Client: My target is a Parapedobacter cAMP-binding domain, of the kind found in CRP or protein kinase regulatory subunits: MNRFINYIHQRIPLSAPAKAFIRRHSRVLVYDRFAHFMTPEVRMPYWCVVLDGLACGYTLDADGQRHIRWFAKEMQGFAGLRHLYTPKQAEHYIQFTEVTTILCIRASHMREGKERFTEVSELLHLMNQRYKERQDKLINVLQQTLAYDRYVRFLTDFPELAKRITPEQQMDFINIARPTYFRVQKQYLTDK

My starting design is a 63-residue minibinder: MLTKEEALELFKGAREDLREDAEEFFTYAAEYSEDGLITPEQIEMFKQFVKNADEELQEKYLN

The two are predicted to dock like this:
Amino acid sequence: MNRFINYIHQRIPLSAPAKAFIRRHSRVLVYDRFAHFMTPEVRMPYWCVVLDGLACGYTLDADGQRHIRWFAKEMQGFAGLRHLYTPKQAEHYIQFTEVTTILCIRASHMREGKERFTEVSELLHLMNQRYKERQDKLINVLQQTLAYDRYVRFLTDFPELAKRITPEQQMDFINIARPTYFRVQKQYLTDK
Amino acid sequence: MLTKEEALELFKGAREDLREDAEEFFTYAAEYSEDGLITPEQIEMFKQFVKNADEELQEKYLN
Repeated sequence: MNRFINYIHQRIPLSAPAKAFIRRHSRVLVYDRFAHFMTPEVRMPYWCVVLDGLACGYTLDADGQRHIRWFAKEMQGFAGLRHLYTPKQAEHYIQFTEVTTILCIRASHMREGKERFTEVSELLHLMNQRYKERQDKLINVLQQTLAYDRYVRFLTDFPELAKRITPEQQMDFINIARPTYFRVQKQYLTDK
Repeated sequence: MLTKEEALELFKGAREDLREDAEEFFTYAAEYSEDGLITPEQIEMFKQFVKNADEELQEKYLN
């Protein structure tokens, strides 16, 4: 709780009423590794931040193949609803890939906070901007035509993730088939 | 399958703030459903939410 508020305050000064609002409406939860926070059939009307651990969002294609669309690590946000104002939801799973502690705030309270406090609106903009930056990095990785270049770009742009996630998670995040993944990894280690 | 009211009844013994969460969660769940009914999967996911919000667990990880 205080670690998150201090993290935000260093970046976006919070008034005492805004701090009180965040404290009042925040809850800390702990999820086991591989537990789901959301499935396509279950809406979770919360705005969330990872305090410790790692969360991912993924979809399954028609063949049942997993495609990991994002990761959120410490101090990165995710939402059970894609938009605070839109009830519609994509076919999206949210799963914890480590034992994960989250802070969550009901979507209704985040909408209220955004309307009442400029600094809460600024917080939401900051978290959305950071999400867009992470997704831009992923797009740059996925745009590499050659699998070797894609793997190297992934290691360059996501060095912490590369150390924290399994080969299978990497494959599904950067869209490389299993035989190709191990071939390009071996090539990288030989060329290094 | 349960009505919203039946689903809320499952959580009447939870602490007050978690009962407020249940109200919002099951309101969204019923609105998402065409027939207003709550599925076993939705109930199970919210049970995990309540379990994972246990104060003893939170104190363990906050210290």

Where does it sit?

Consultant: Binder helix 2 sets acidic side chains against target R27 and R106, while helix 3 covers a largely hydrophobic patch around target L29, F37, V42 and M44. Every structure and outcome here is computed, not measured. Each trial mutates the template, the best binder so far, and is compared with it.

Client: Should E20Y/E24D/Y32N/A53V go into affinity maturation?

Consultant: No; it is predicted to undermine binding severely. In the template, E20 and E24 engage target R106, Y32 meets target R43, and A53 lies against target R27 and L29. The variant has no reliable pose, and no single mutation can be blamed.

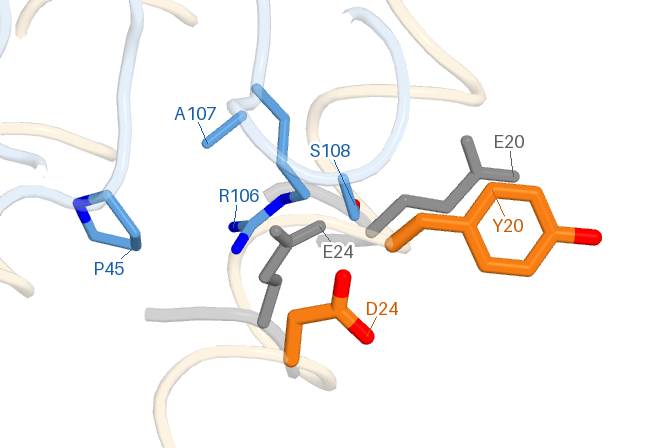
E24D and E20Y near target R106 and S108, with old side chains gray, new ones orange and target residues blue. The close-ups each come from a single predicted structure, whose polar contacts are dashed; only those that persist from model to model count as bonds in the text.

Client: Is A53W alone an improvement or a regression?

Consultant: A large predicted regression. In this loop, tryptophan loses target L29 but still touches target R27, which parts from binder D21 and F49. The bulky ring probably disturbs its neighbours' contacts.

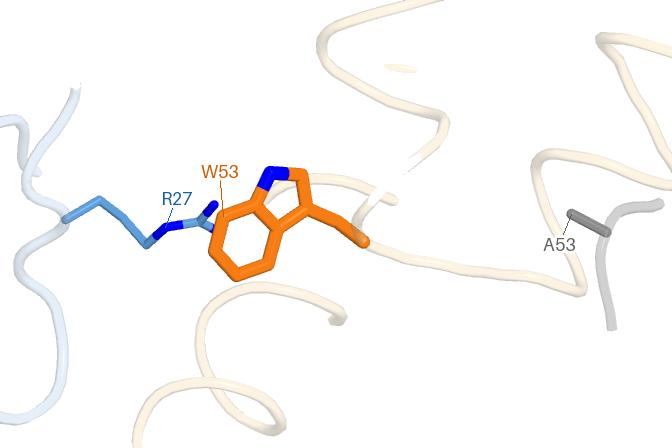
A53W beside target R27.

Client: Is binding gained or reduced with D21W?

Consultant: Sharply reduced, the prediction says. Binder D21 forms salt bridges with target R27 and R106 and a hydrogen bond with target Y46. The variant cannot be placed reliably, plausibly because a large neutral ring cannot replace the charge between two arginines.

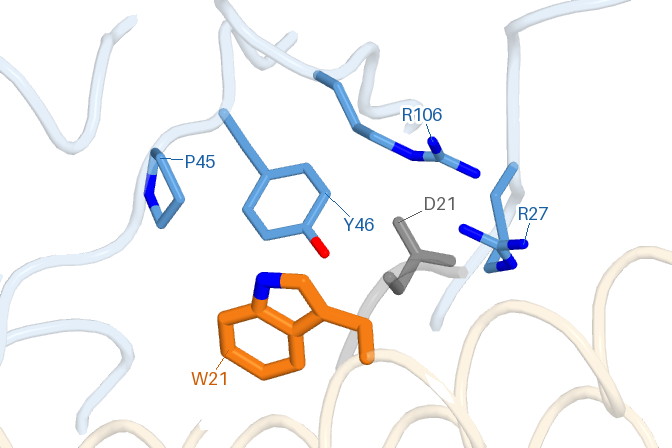
D21W among target R27, Y46 and R106.

Client: How does E24D/M45G/F49M/A53W compare with the template in affinity?

Consultant: It is predicted to fall far short, with its placement uncertain. Binder M45 covers target H36 and V42, and F49 fills the hydrophobic patch. Losing that cover may hurt, but A53W is already damaging alone.

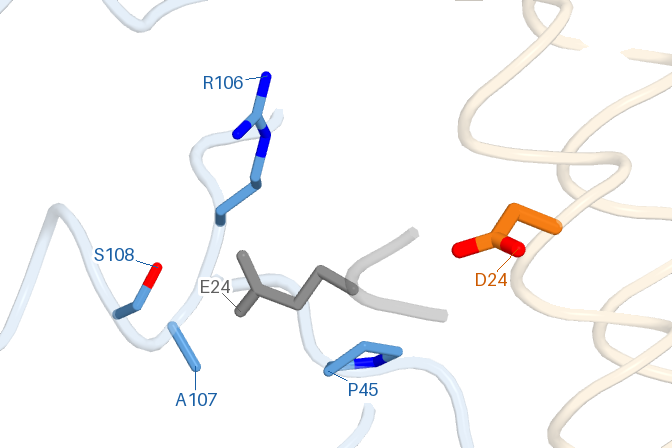
E24D near target R106 and S108.

Client: Would E20I be a step backward?

Consultant: No, more like standing still in the prediction, so the template stays. Isoleucine gives up a salt bridge and only grazes target R106. That bridge seems dispensable, perhaps because binder D21 pairs with the same arginine.

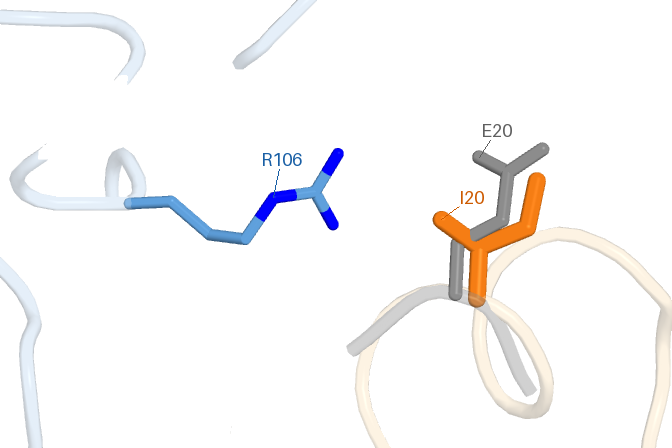
E20I beside target R106.

Client: Would ordering E24Q/Q42D/F49Q/N52V give me a better binder?

Consultant: No, a much worse one is expected, and no dependable pose emerges. Binder E24 loses its charge near target R106, Q42 becomes acidic beside target V42, and N52 changes shape against target L29, V30 and Y31. Making binder F49 polar is a plausible cause, though this trial does not isolate it.

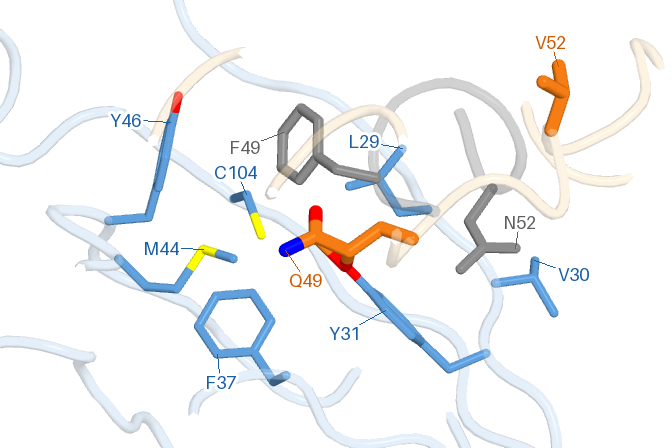
F49Q and N52V near target L29, V30, Y31, F37 and M44.

Client: Should E24S/Y28F/F46Y/Q58E go into maturation?

Consultant: No; modelled binding drops steeply. In the template, E24 and Y28 hydrogen-bond to target S108 and R111, Q58 bonds to the backbone of target V28, and F46 hardly reaches the target. Those bonds may suffer, but without a trustworthy pose the cause stays open.

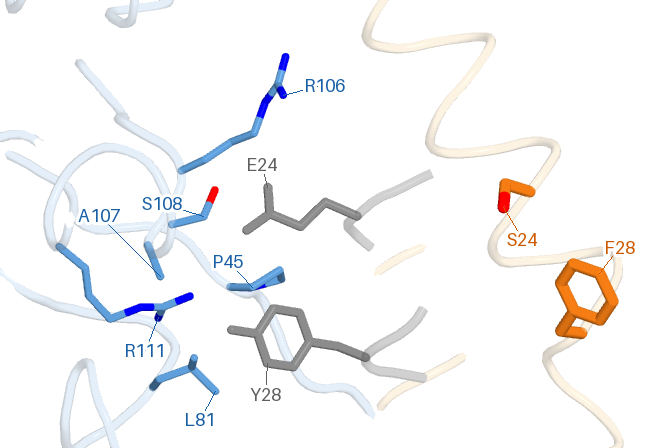
Y28F and E24S near target P45, R106, S108 and R111.

Client: Is A53D an improvement or a regression?

Consultant: Neither; it is predicted to perform on par and is not kept. Aspartate trades packing against target R27 and L29 for a salt bridge with R27, apparently an even exchange.

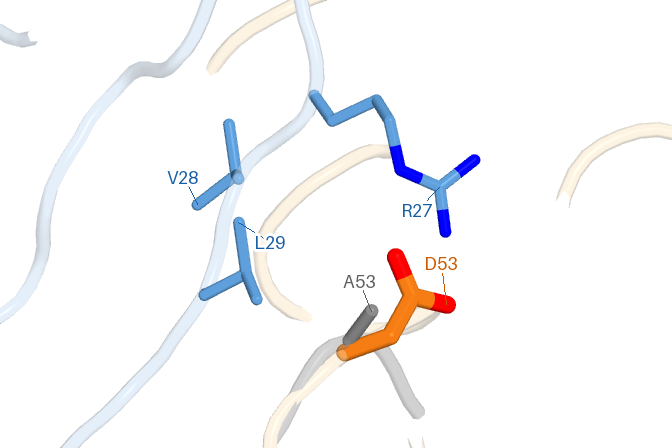
A53D beside target R27, V28 and L29.

Client: Is binding gained or reduced with D21E/E41A/Q58Y/N63S?

Consultant: Gained, by prediction, and this becomes the template. Binder E21 keeps both arginine bridges and the hydrogen bond to target Y46. Binder A41 loses a hydrogen bond to target T39, while Y58 and S63 make no lasting contact. Elsewhere, binder F25, Y32 and M45 pick up target P45, P87 and M44, respectively, though other contacts go. The longer acid may let the helices settle differently, but the credit belongs to the set.

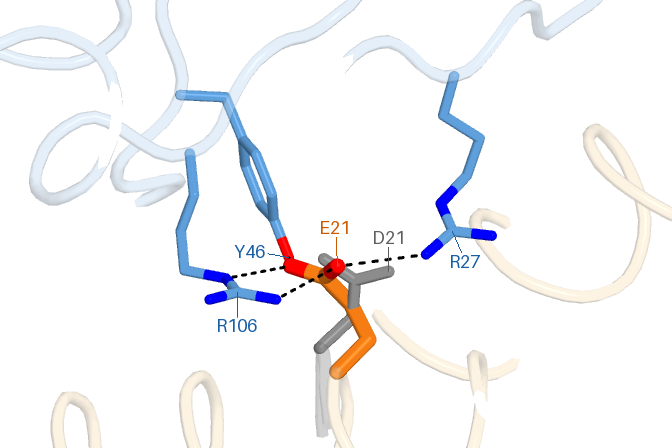
D21E among target R27, Y46 and R106.

Client: How does D54N compare with this new template?

Consultant: It outperforms it in predicted affinity and is carried forward. Binder D54 has no stable contact, whereas N54 makes a backbone-to-backbone hydrogen bond with target V28 and rests against V30. Binder Y58 also reaches target R23 and S26. Removing the charge may let the loop lie closer to the target strand.

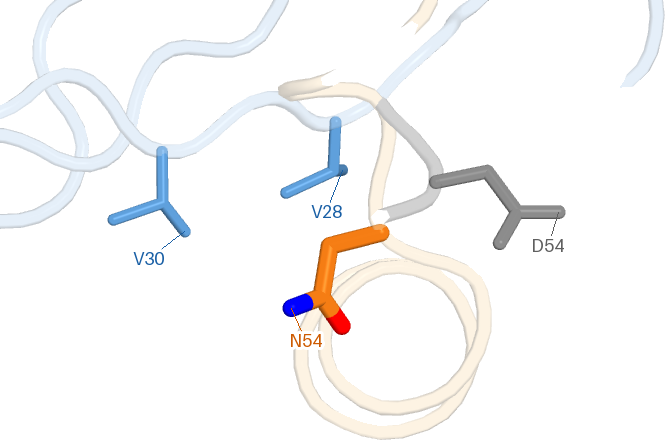
D54N beside target V28 and V30.

Client: Would N54I be a step backward?

Consultant: Yes, predicted binding worsens greatly. The template's fit against target V28 and V30 gives way to an uncertain pose. Branched isoleucine may resist the loop shape that the backbone bond needs.

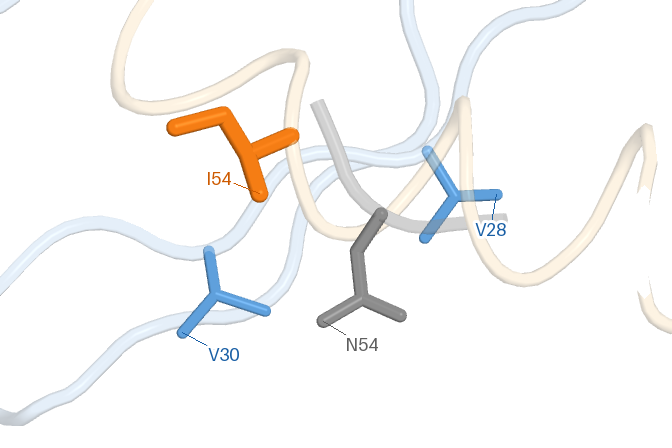
N54I beside target V28 and V30.

Client: Would ordering L62Q give me a better binder?

Consultant: No, a worse one is predicted. Binder L62, on helix 4, nestles against target F4, I5 and L103. Glutamine leaves that cluster and swaps a backbone hydrogen bond with target R23 for one with N2. A polar amide probably suits this greasy spot poorly.

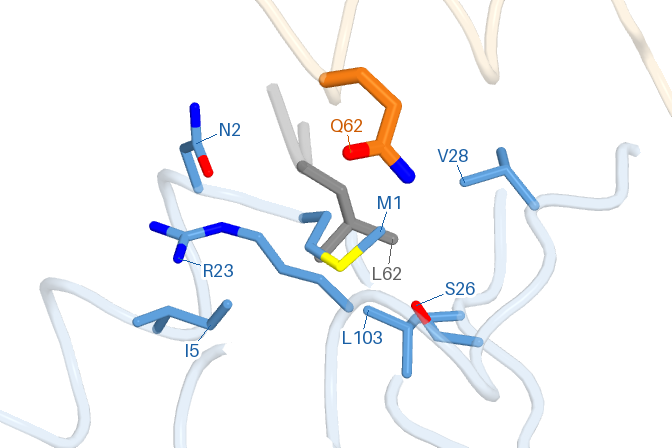
L62Q near target N2, I5, R23 and L103.

Client: Should Y61S go into maturation?

Consultant: No; it is expected to weaken binding. Binder Y61 leans on target L51, while serine only brushes target M1, N2 and V28. Binder L62 also loses target I5, so the ring may help seat helix 4.

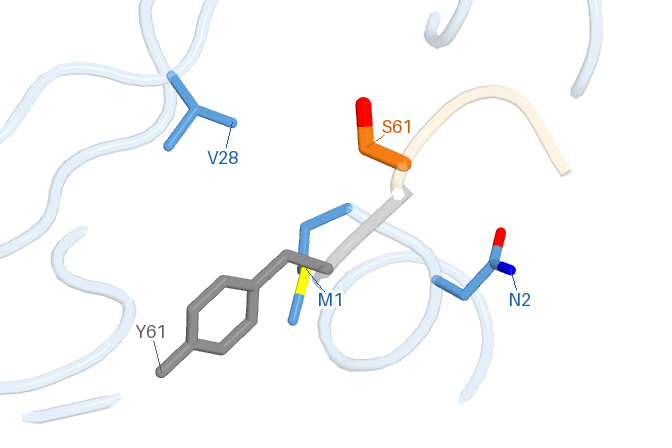
Y61S near target M1, N2 and V28.

Client: Is E21D/M45F/V50A/A53W an improvement or a regression?

Consultant: A predicted regression. Binder D21 keeps both bridges but loses target Y46, and F45 gains target M38 and T39 while losing M44. Binder position 50 has no steady contact either way. Binder W53 again meets target R27 as F49 loses it, echoing the earlier trial, though the mutations' effects cannot be separated.

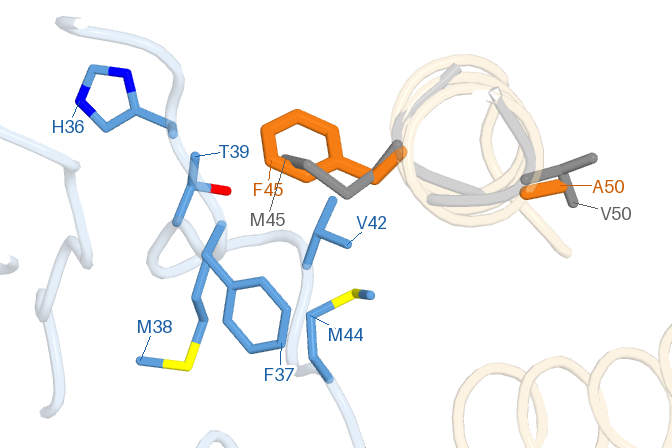
M45F and V50A, with target H36, F37, M38, T39, V42 and M44.

Client: Is binding gained or reduced with A53G?

Consultant: Neither; computed binding is about unchanged, and alanine stays. In this template both residues merely skim target V28 and L29, so the methyl group seems to add little.

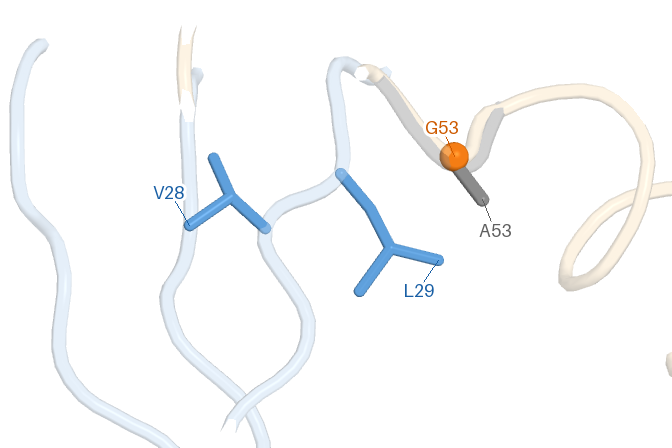
A53G beside target V28 and L29.

Client: How does Y61F compare with the template?

Consultant: It falls short in predicted affinity. Phenylalanine keeps target L51 and adds R3 and T101, including a backbone bond with R3, while binder E21 loses its packing against target R27. The contacts do not readily explain the loss, though the hydroxyl seems to matter.

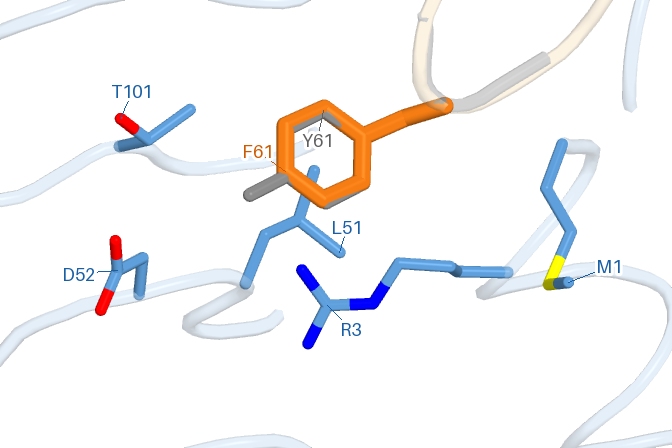
Y61F near target R3, L51 and T101.

Client: Which design is best overall?

Consultant: The one carrying D21E/E41A/D54N/Q58Y/N63S, predicted to bind far better than the start, with a confidently modelled interface: MLTKEEALELFKGAREDLREEAEEFFTYAAEYSEDGLITPAQIEMFKQFVKNANEELYEKYLS

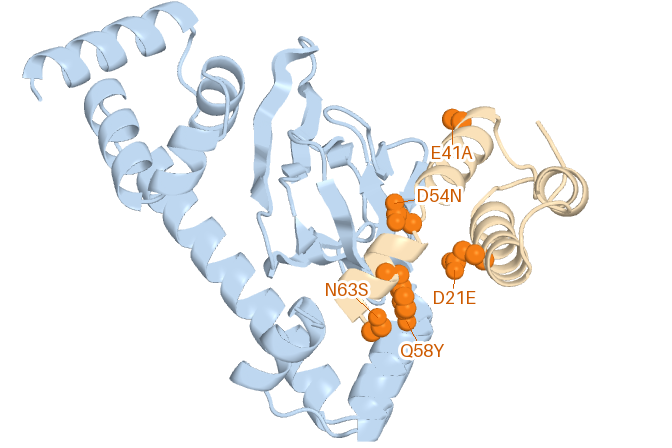
The final complex, with the target pale blue, the binder pale orange and side chains that differ from the start as orange spheres.

Client: What does this target want from a binder?

Consultant: The predictions favor an acid at binder position 21 bridging target R27 and R106; the best design uses glutamate, which also bonds to target Y46. Hydrophobic binder F25, M45 and F49 cover the patch around target M44, although none is tested alone. Binder N52 and N54 pair their backbones with target V30 and V28, and asparagine beats both aspartate and isoleucine at 54. On helix 4, the predictions favor tyrosine at 61 against target L51 and leucine at 62 against target F4, I5 and L103.

Binder position 20 tolerates isoleucine, and 53 tolerates glycine or aspartate, in the templates where they are tried. The predictions argue against tryptophan at 21 or 53, isoleucine at 54, serine or phenylalanine at 61, and glutamine at 62.